# Substitutions in a nanobody against an Mrr-like N-terminal domain

The target is a bacterial protein containing a restriction system Mrr-like N-terminal domain, and the sequence used here may be only part of it. The site is a mostly helical surface that mixes nonpolar and polar side chains.

Target sequence: MPIPDYQTLMLPLLRLAGDAQEHRFRDAVEQLAVEFGISDEERSAMLPSGTAPLFDNRVGWARTYLKQAALIESRKRGVFRITPTGAELLSKNPSPLLSHNLSLP

Starting nanobody, 118 residues: EVQLVESGGGLVQPGGSLTLSCAASDSTSSILLMAWYRQAPGKKRELVAGISTAGSTIYMDSVKGRFTISRDNAKNSVYLQMNSLRAEDTAVYYCAALVPGADLHMYWGQGTLVTVSS

Co-folded model of the target and the binder:
Amino acid sequence: MPIPDYQTLMLPLLRLAGDAQEHRFRDAVEQLAVEFGISDEERSAMLPSGTAPLFDNRVGWARTYLKQAALIESRKRGVFRITPTGAELLSKNPSPLLSHNLSLP
Amino acid sequence: EVQLVESGGGLVQPGGSLTLSCAASDSTSSILLMAWYRQAPGKKRELVAGISTAGSTIYMDSVKGRFTISRDNAKNSVYLQMNSLRAEDTAVYYCAALVPGADLHMYWGQGTLVTVSS
Repeated sequence: MPIPDYQTLMLPLLRLAGDAQEHRFRDAVEQLAVEFGISDEERSAMLPSGTAPLFDNRVGWARTYLKQAALIESRKRGVFRITPTGAELLSKNPSPLLSHNLSLP
Repeated sequence: EVQLVESGGGLVQPGGSLTLSCAASDSTSSILLMAWYRQAPGKKRELVAGISTAGSTIYMDSVKGRFTISRDNAKNSVYLQMNSLRAEDTAVYYCAALVPGADLHMYWGQGTLVTVSS
């Protein structure tokens, strides 16, 4: 399975923050890896440059675009939370708690 | 489907001004945020300015005080007034719109070239 691109990751990442609590970026990467069924081998796949894991990099771009669009914010390194604008978006698109969570066959 | 049409790009001398316009062709879609990004050759695309439906704005540091973003919600249009242009502002400028629906999707315009010739 190809590792998802940043467009695919943006809404799942925003929904993960939908509880209005602070989230660590590293924890969000792990949760999205579970949601998308990313194997240990895929998690280890690196950018061509060898500087970072490909999946982590793509989640990082999804976070960057959400932050630049003011749907999430970061008050300190490594953490983020949903903004009022982001929360309003999710209220128009019901956010099922953990609906994408879990081991699908 | 949202189509974004940019206009207003062109060639301008340093210190000059341009106004970029972007219109969304599908007025029935709820457009949460509109923004301008730019990309110079060999560089990554970067946010220039963004504006929410409520009128909240954000600017990259290098354009603060020189660029002004505005939005006409009734027309689903966004405008970027660029003053005191510099050579480093030379780039293709892209309009972007964040549209909610079954999924969250960022739509991009085709881009409009701004060249600041010294």

Numbering runs sequentially along each chain and follows no antibody scheme. All structures and outcomes here are computed, so they are plausible predictions that no experiment has verified.

At the start, CDR1 residues L32 and L33 rest on target L89 and A69. CDR3 covers target Q7, L11, L71 and L89, while framework residues Y37, L47 and W108 lie along target Y65 and Q68. Each candidate is built from, and compared with, the best design so far, called the template.

## 1. G101S

Binder G101, in CDR3, only grazes target N93. Serine is predicted to be tolerated, without benefit, and the template stays. S101 finds no lasting partner on the target, which probably explains the indifference.

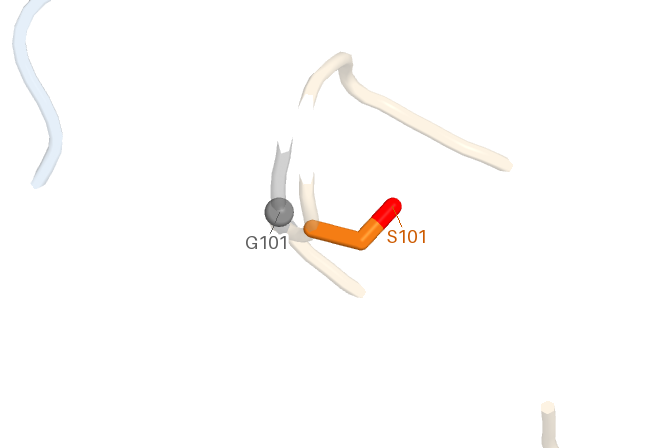
G101S, with the old binder laid onto the new pose: the old side chain is gray, the new one orange and target residues blue, though none is near enough to draw here. Each close-up shows one of several predicted models, with close polar atoms joined by dashes; the text counts only contacts that most of the models share.

## 2. D103Y

Binder D103, also in CDR3, makes marginal contact with target L11. The calculation has no real preference, so aspartate remains.

Y103 reaches target L98 and H100, and the pose shifts. CDR1 gains contacts with target T85 and E88, but binder L33, L47 and L104 let go of target A69, Q68 and L11, respectively. The gains and losses may simply cancel.

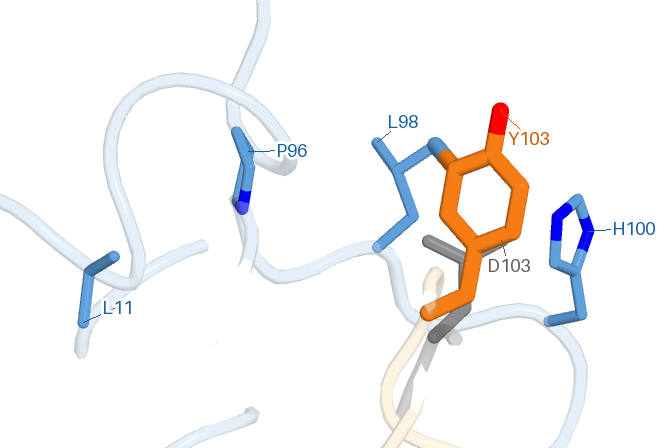
D103Y with target L11, P96, L98 and H100.

## 3. L98M + L104M

In CDR3, L98 sits against target L71, and L104 against target L11 and L89. The pair is disfavored by the calculation and dropped. No reliable pose emerges. Flexible methionines may fit this nonpolar patch less well than leucines, but neither substitution is tested alone.

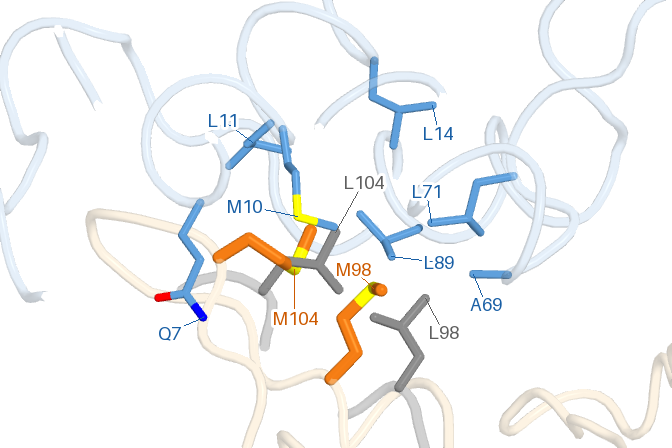
L98M + L104M with target residues including M10, L11, L71 and L89.

## 4. L33F + A102F

Binder L33 contacts target A69, while binder A102 skims target L11 and N93. This candidate is predicted to be highly advantageous and becomes the template.

F33 spans target Q68 and A69, whereas F102 only brushes target L11. A broader ring lying on the helix makes position 33 the likelier source of the gain, although this pair cannot establish that.

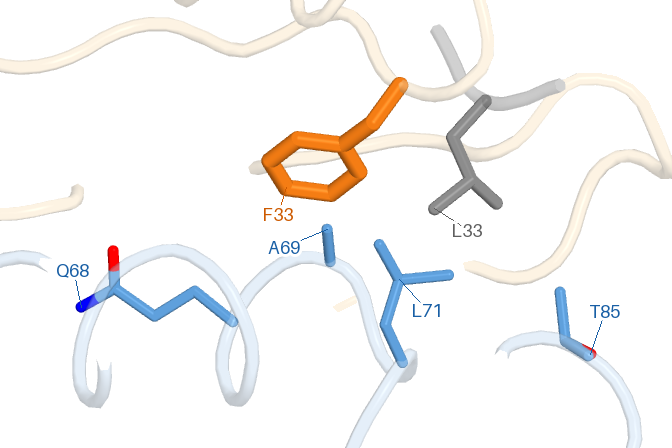
L33F with target Q68, A69, L71 and T85.

## 5. P100L + M106D

In CDR3, P100 rests on target L89, and M106 lies against target Y65 while making a backbone hydrogen bond to target Q7. The calculation strongly disfavors the combination, and it is discarded. The nanobody cannot be placed with confidence. A charge beside the tyrosine ring is one suspect, and losing the proline's rigidity is another.

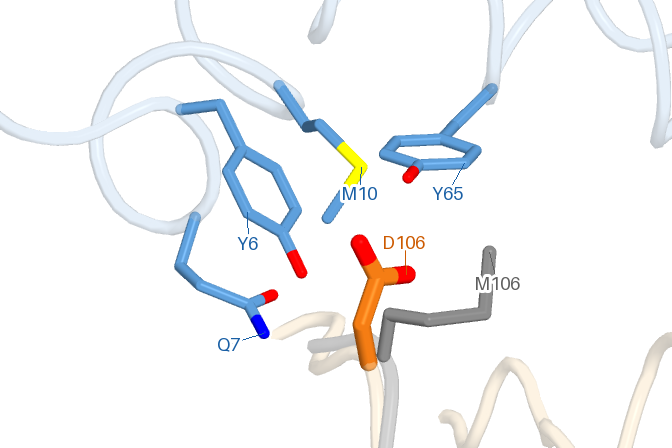
M106D laid onto the template's pose, with target Y6, Q7, M10 and Y65.

## 6. M106D

Here only binder M106, the partner of target Q7 and Y65, changes. Aspartate is predicted to be severely damaging, so methionine stays. Again there is no dependable pose, showing that this substitution suffices for a large loss. Partly burying a carboxylate probably costs hydration while giving up nonpolar contact.

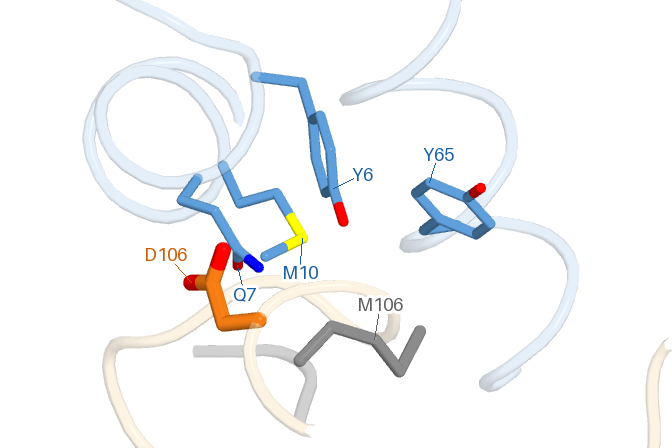
M106D overlaid on the template's pose beside target Y6, Q7, M10 and Y65.

## 7. P100V + M106H

The residues replaced are again binder P100, on target L89, and binder M106, on target Q7 and Y65. The result is disfavored, leaving the template unchanged.

H106 keeps both contacts and adds target Y6, but V100 leaves target L89 and only grazes N93. Either that lost packing or the more polar ring at 106 could be responsible.

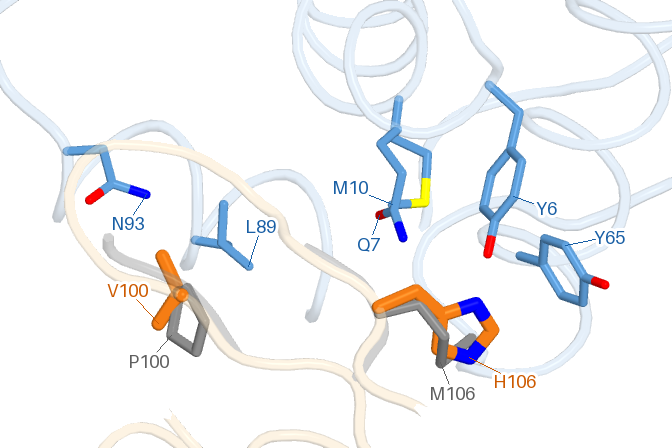
P100V + M106H with target Y6, Q7, M10, Y65, L89 and N93.

## 8. P100Y

Binder P100, which touches target L89, now changes alone. Tyrosine is favored by the calculation and enters the template. Y100 holds on to target L89 and extends to L11 and P94, so its ring probably covers nonpolar surface that proline cannot reach.

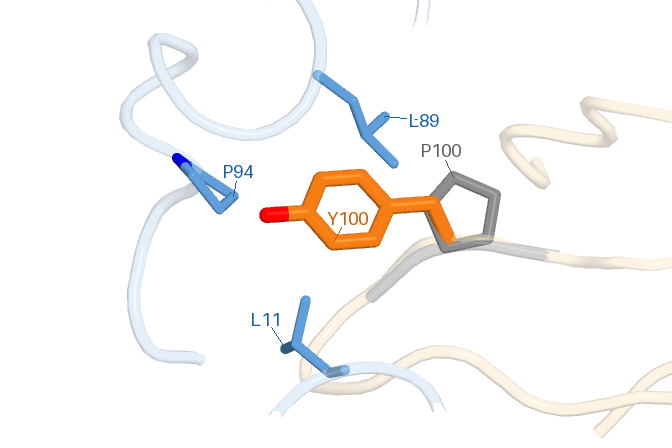
P100Y with target L11, L89 and P94, the old binder laid onto the new pose.

## 9. F33E + H105L

Binder F33 lies over target Q68 and A69, and H105 in CDR3 leans on target Q7. Together the substitutions are predicted to be very damaging, and neither is kept. With no trustworthy pose, the cause is uncertain: glutamate puts charge where a ring sat, while leucine offers a polar glutamine only hydrocarbon.

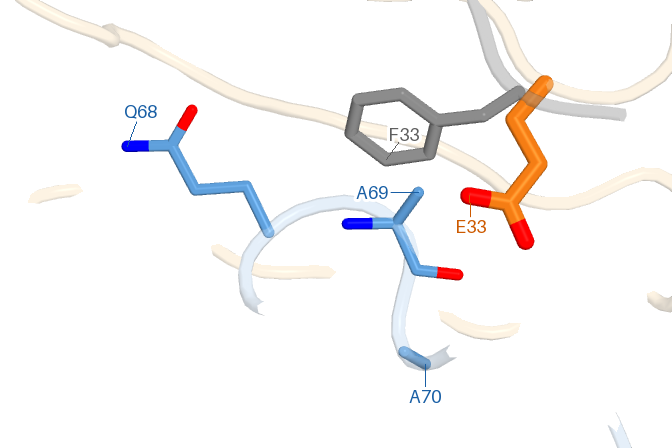
F33E laid onto the template's pose, with target Q68, A69 and A70.

## 10. F33K + Y100L

Binder F33 covers target Q68 and A69, and binder Y100 covers target L11, L89 and P94. This candidate is heavily disfavored and set aside. Its placement is unresolved. Removing both rings plausibly weakens packing in two places, though their shares cannot be separated.

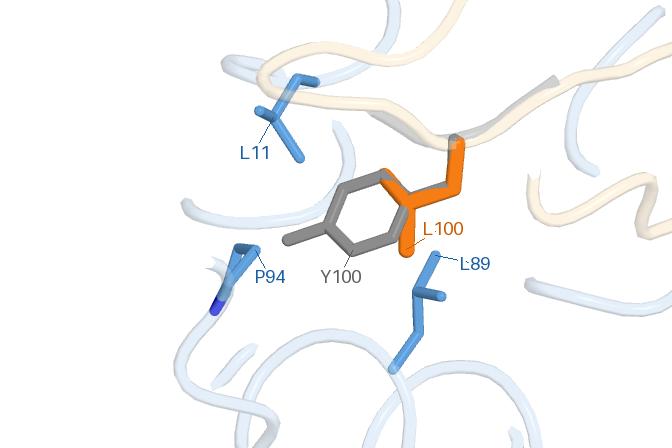
Y100L laid onto the template's pose, with target L11, L89 and P94.

## 11. D103R + M106D

In this template, binder D103 rests against target L11, and binder M106 still meets target Q7 and Y65. The prediction is one of severe damage, so the template holds. No convincing pose is found. M106D did the same alone, so little can be concluded about the arginine, except that it provides no rescue.

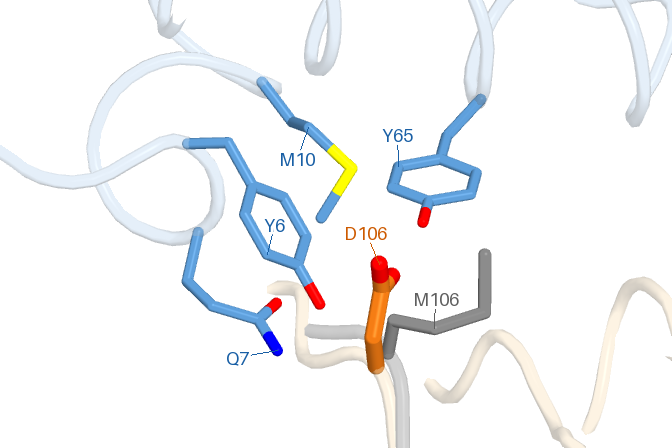
M106D superimposed on the template's pose near target Y6, Q7, M10 and Y65.

## 12. M106F

Phenylalanine replaces binder M106, next to target Q7 and Y65. It is strongly disfavored by the calculation and is not retained. F106 preserves both the backbone hydrogen bond and the contact with the tyrosine, so the contacts do not explain the loss. A rigid ring may be the wrong shape here.

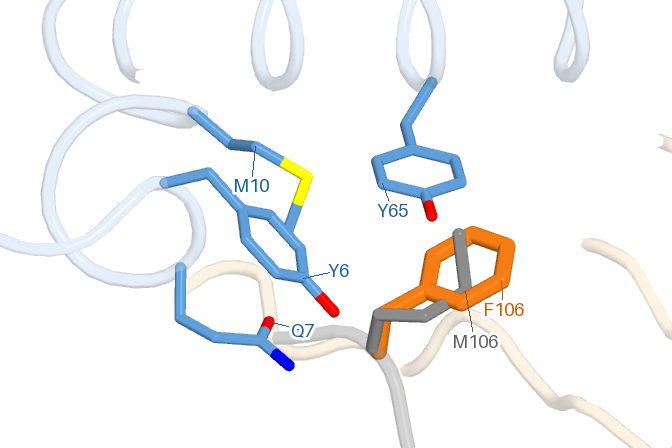
M106F with target Y6, Q7, M10 and Y65.

## 13. F102H + L104F

Binder F102 hardly reaches target L11, while binder L104 nestles against target M10 and L11. The pair is predicted to be highly damaging and is dropped.

H102 remains peripheral. F104 adds target L14, L66, L71 and L89, and binder H105 gains a hydrogen bond to target Q7. More contacts need not mean a better fit: the ring may crowd the helices, though a cost from H102 is not excluded.

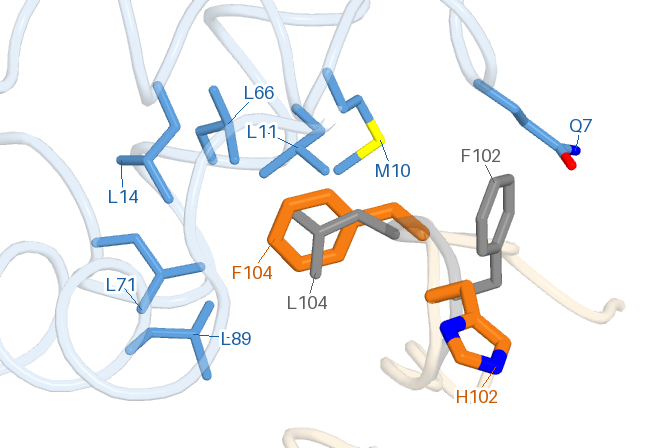
F102H + L104F with target Q7, M10, L11, L14, L66, L71 and L89.

## 14. F33Q

Binder F33, on target Q68 and A69, becomes glutamine. The calculation disfavors this by a wide margin, and phenylalanine stays. No pose can be assigned reliably. Since glutamine is neutral, charge is apparently not needed for a loss here, and trading the nonpolar ring for a polar group seems enough.

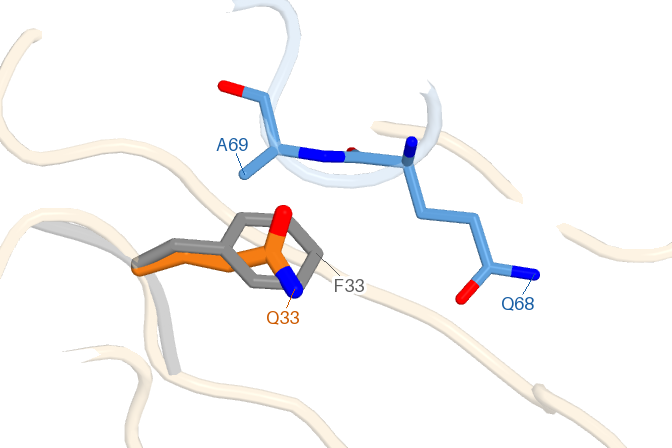
F33Q laid onto the template's pose, with target Q68 and A69.

## 15. F33N

The same binder ring over target Q68 and A69 is exchanged for a shorter amide. Asparagine is predicted to be very damaging, leaving the template as it is. N33 touches target A69 but not Q68. The original leucine had that same contact, so both reach and polarity may matter.

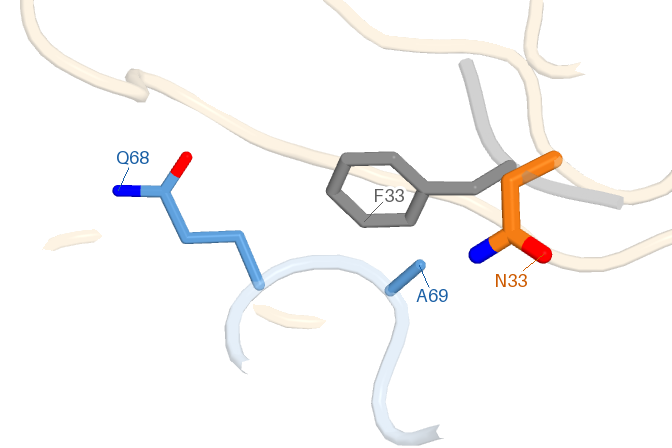
F33N with target Q68 and A69.

## 16. L32V + M106L

Binder L32 contacts target L89, and binder M106 contacts target Q7 and Y65. The combination is predicted to be advantageous, and both substitutions join the template.

V32 and L106 keep the same partners, including the backbone hydrogen bond, so the contacts offer no explanation. Compact branched side chains may settle more readily, but neither can take the credit alone.

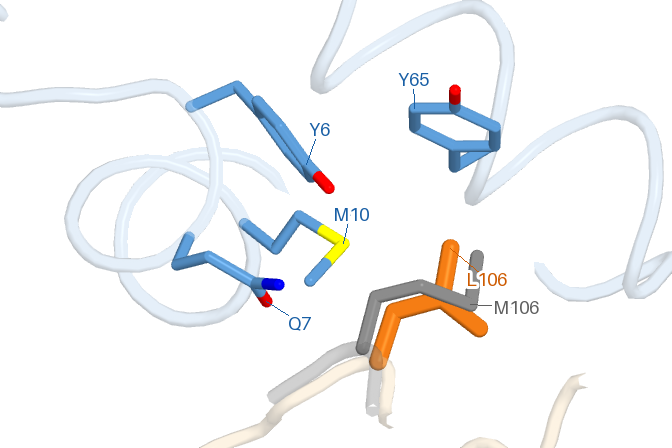
M106L with target Y6, Q7, M10 and Y65.

## 17. F33W + L106F

Binder F33 sits on target Q68 and A69, and binder L106 on target Q7 and Y65. Enlarging both is disfavored, and the candidate is not carried forward. W33 and F106 retain those contacts. The earlier M106F result casts suspicion on position 106, leaving the effect of tryptophan open.

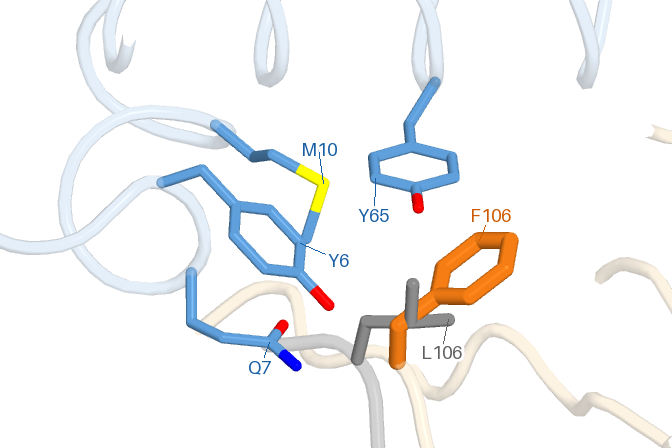
L106F with target Y6, Q7, M10 and Y65.

## 18. F102A

Binder F102, in glancing contact with target L11, returns to alanine. The substitution is predicted to be tolerated, with no clear change, so the template keeps F102. A102 touches target L97. The ring appears dispensable, which supports L33F as the main contributor in candidate 4.

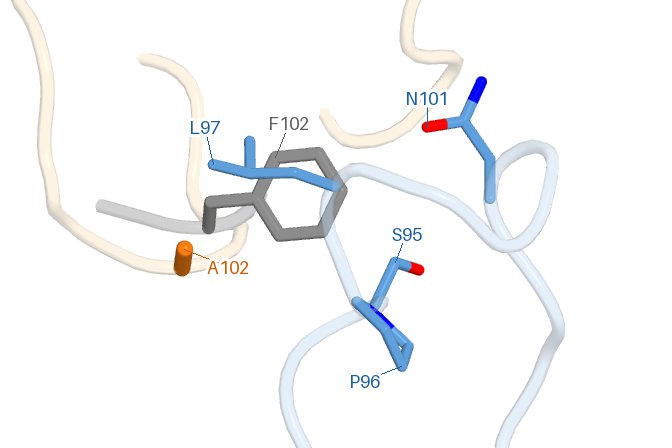
F102A with target S95, P96, L97 and N101.

## The resulting design and what the target asks for

Candidate 16 is the best overall, carrying L32V + L33F + P100Y + A102F + M106L. The calculation strongly favors it over the start and models its interface with confidence.

Final sequence: EVQLVESGGGLVQPGGSLTLSCAASDSTSSIVFMAWYRQAPGKKRELVAGISTAGSTIYMDSVKGRFTISRDNAKNSVYLQMNSLRAEDTAVYYCAALVYGFDLHLYWGQGTLVTVSS

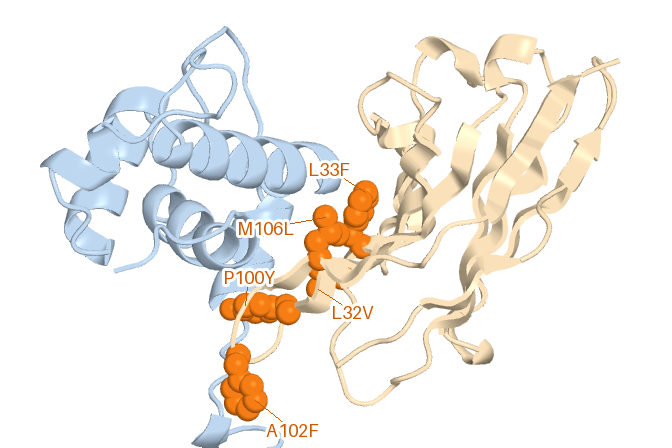
The whole final complex, with the target pale blue, the binder pale orange and side chains that differ from the start as orange spheres.

The predictions favor a largely nonpolar binding face with rings in particular places. At binder position 33 they prefer phenylalanine across target Q68 and A69, and at 100 tyrosine against target L11 and L89. Position 106 suits an aliphatic side chain, leucine or methionine, beside target Y65, with a backbone hydrogen bond to target Q7. Leucine there is favored together with valine at 32. Binder L98 and L104, around target M10 and L11, are best retained, though that evidence comes only from paired substitutions.

The framework completes the modelled interface, although it is never varied. Binder Y37 and W108 both contact target Y65 and hydrogen-bond to target Q68 and Y6, respectively, while binder L47 rests on target Q68. Binder positions 101 to 103 tolerate the single substitutions tried.

The predictions argue against polar or charged residues at binder position 33, against aspartate or phenylalanine at 106, and possibly against extra bulk at 104, even when it adds contacts.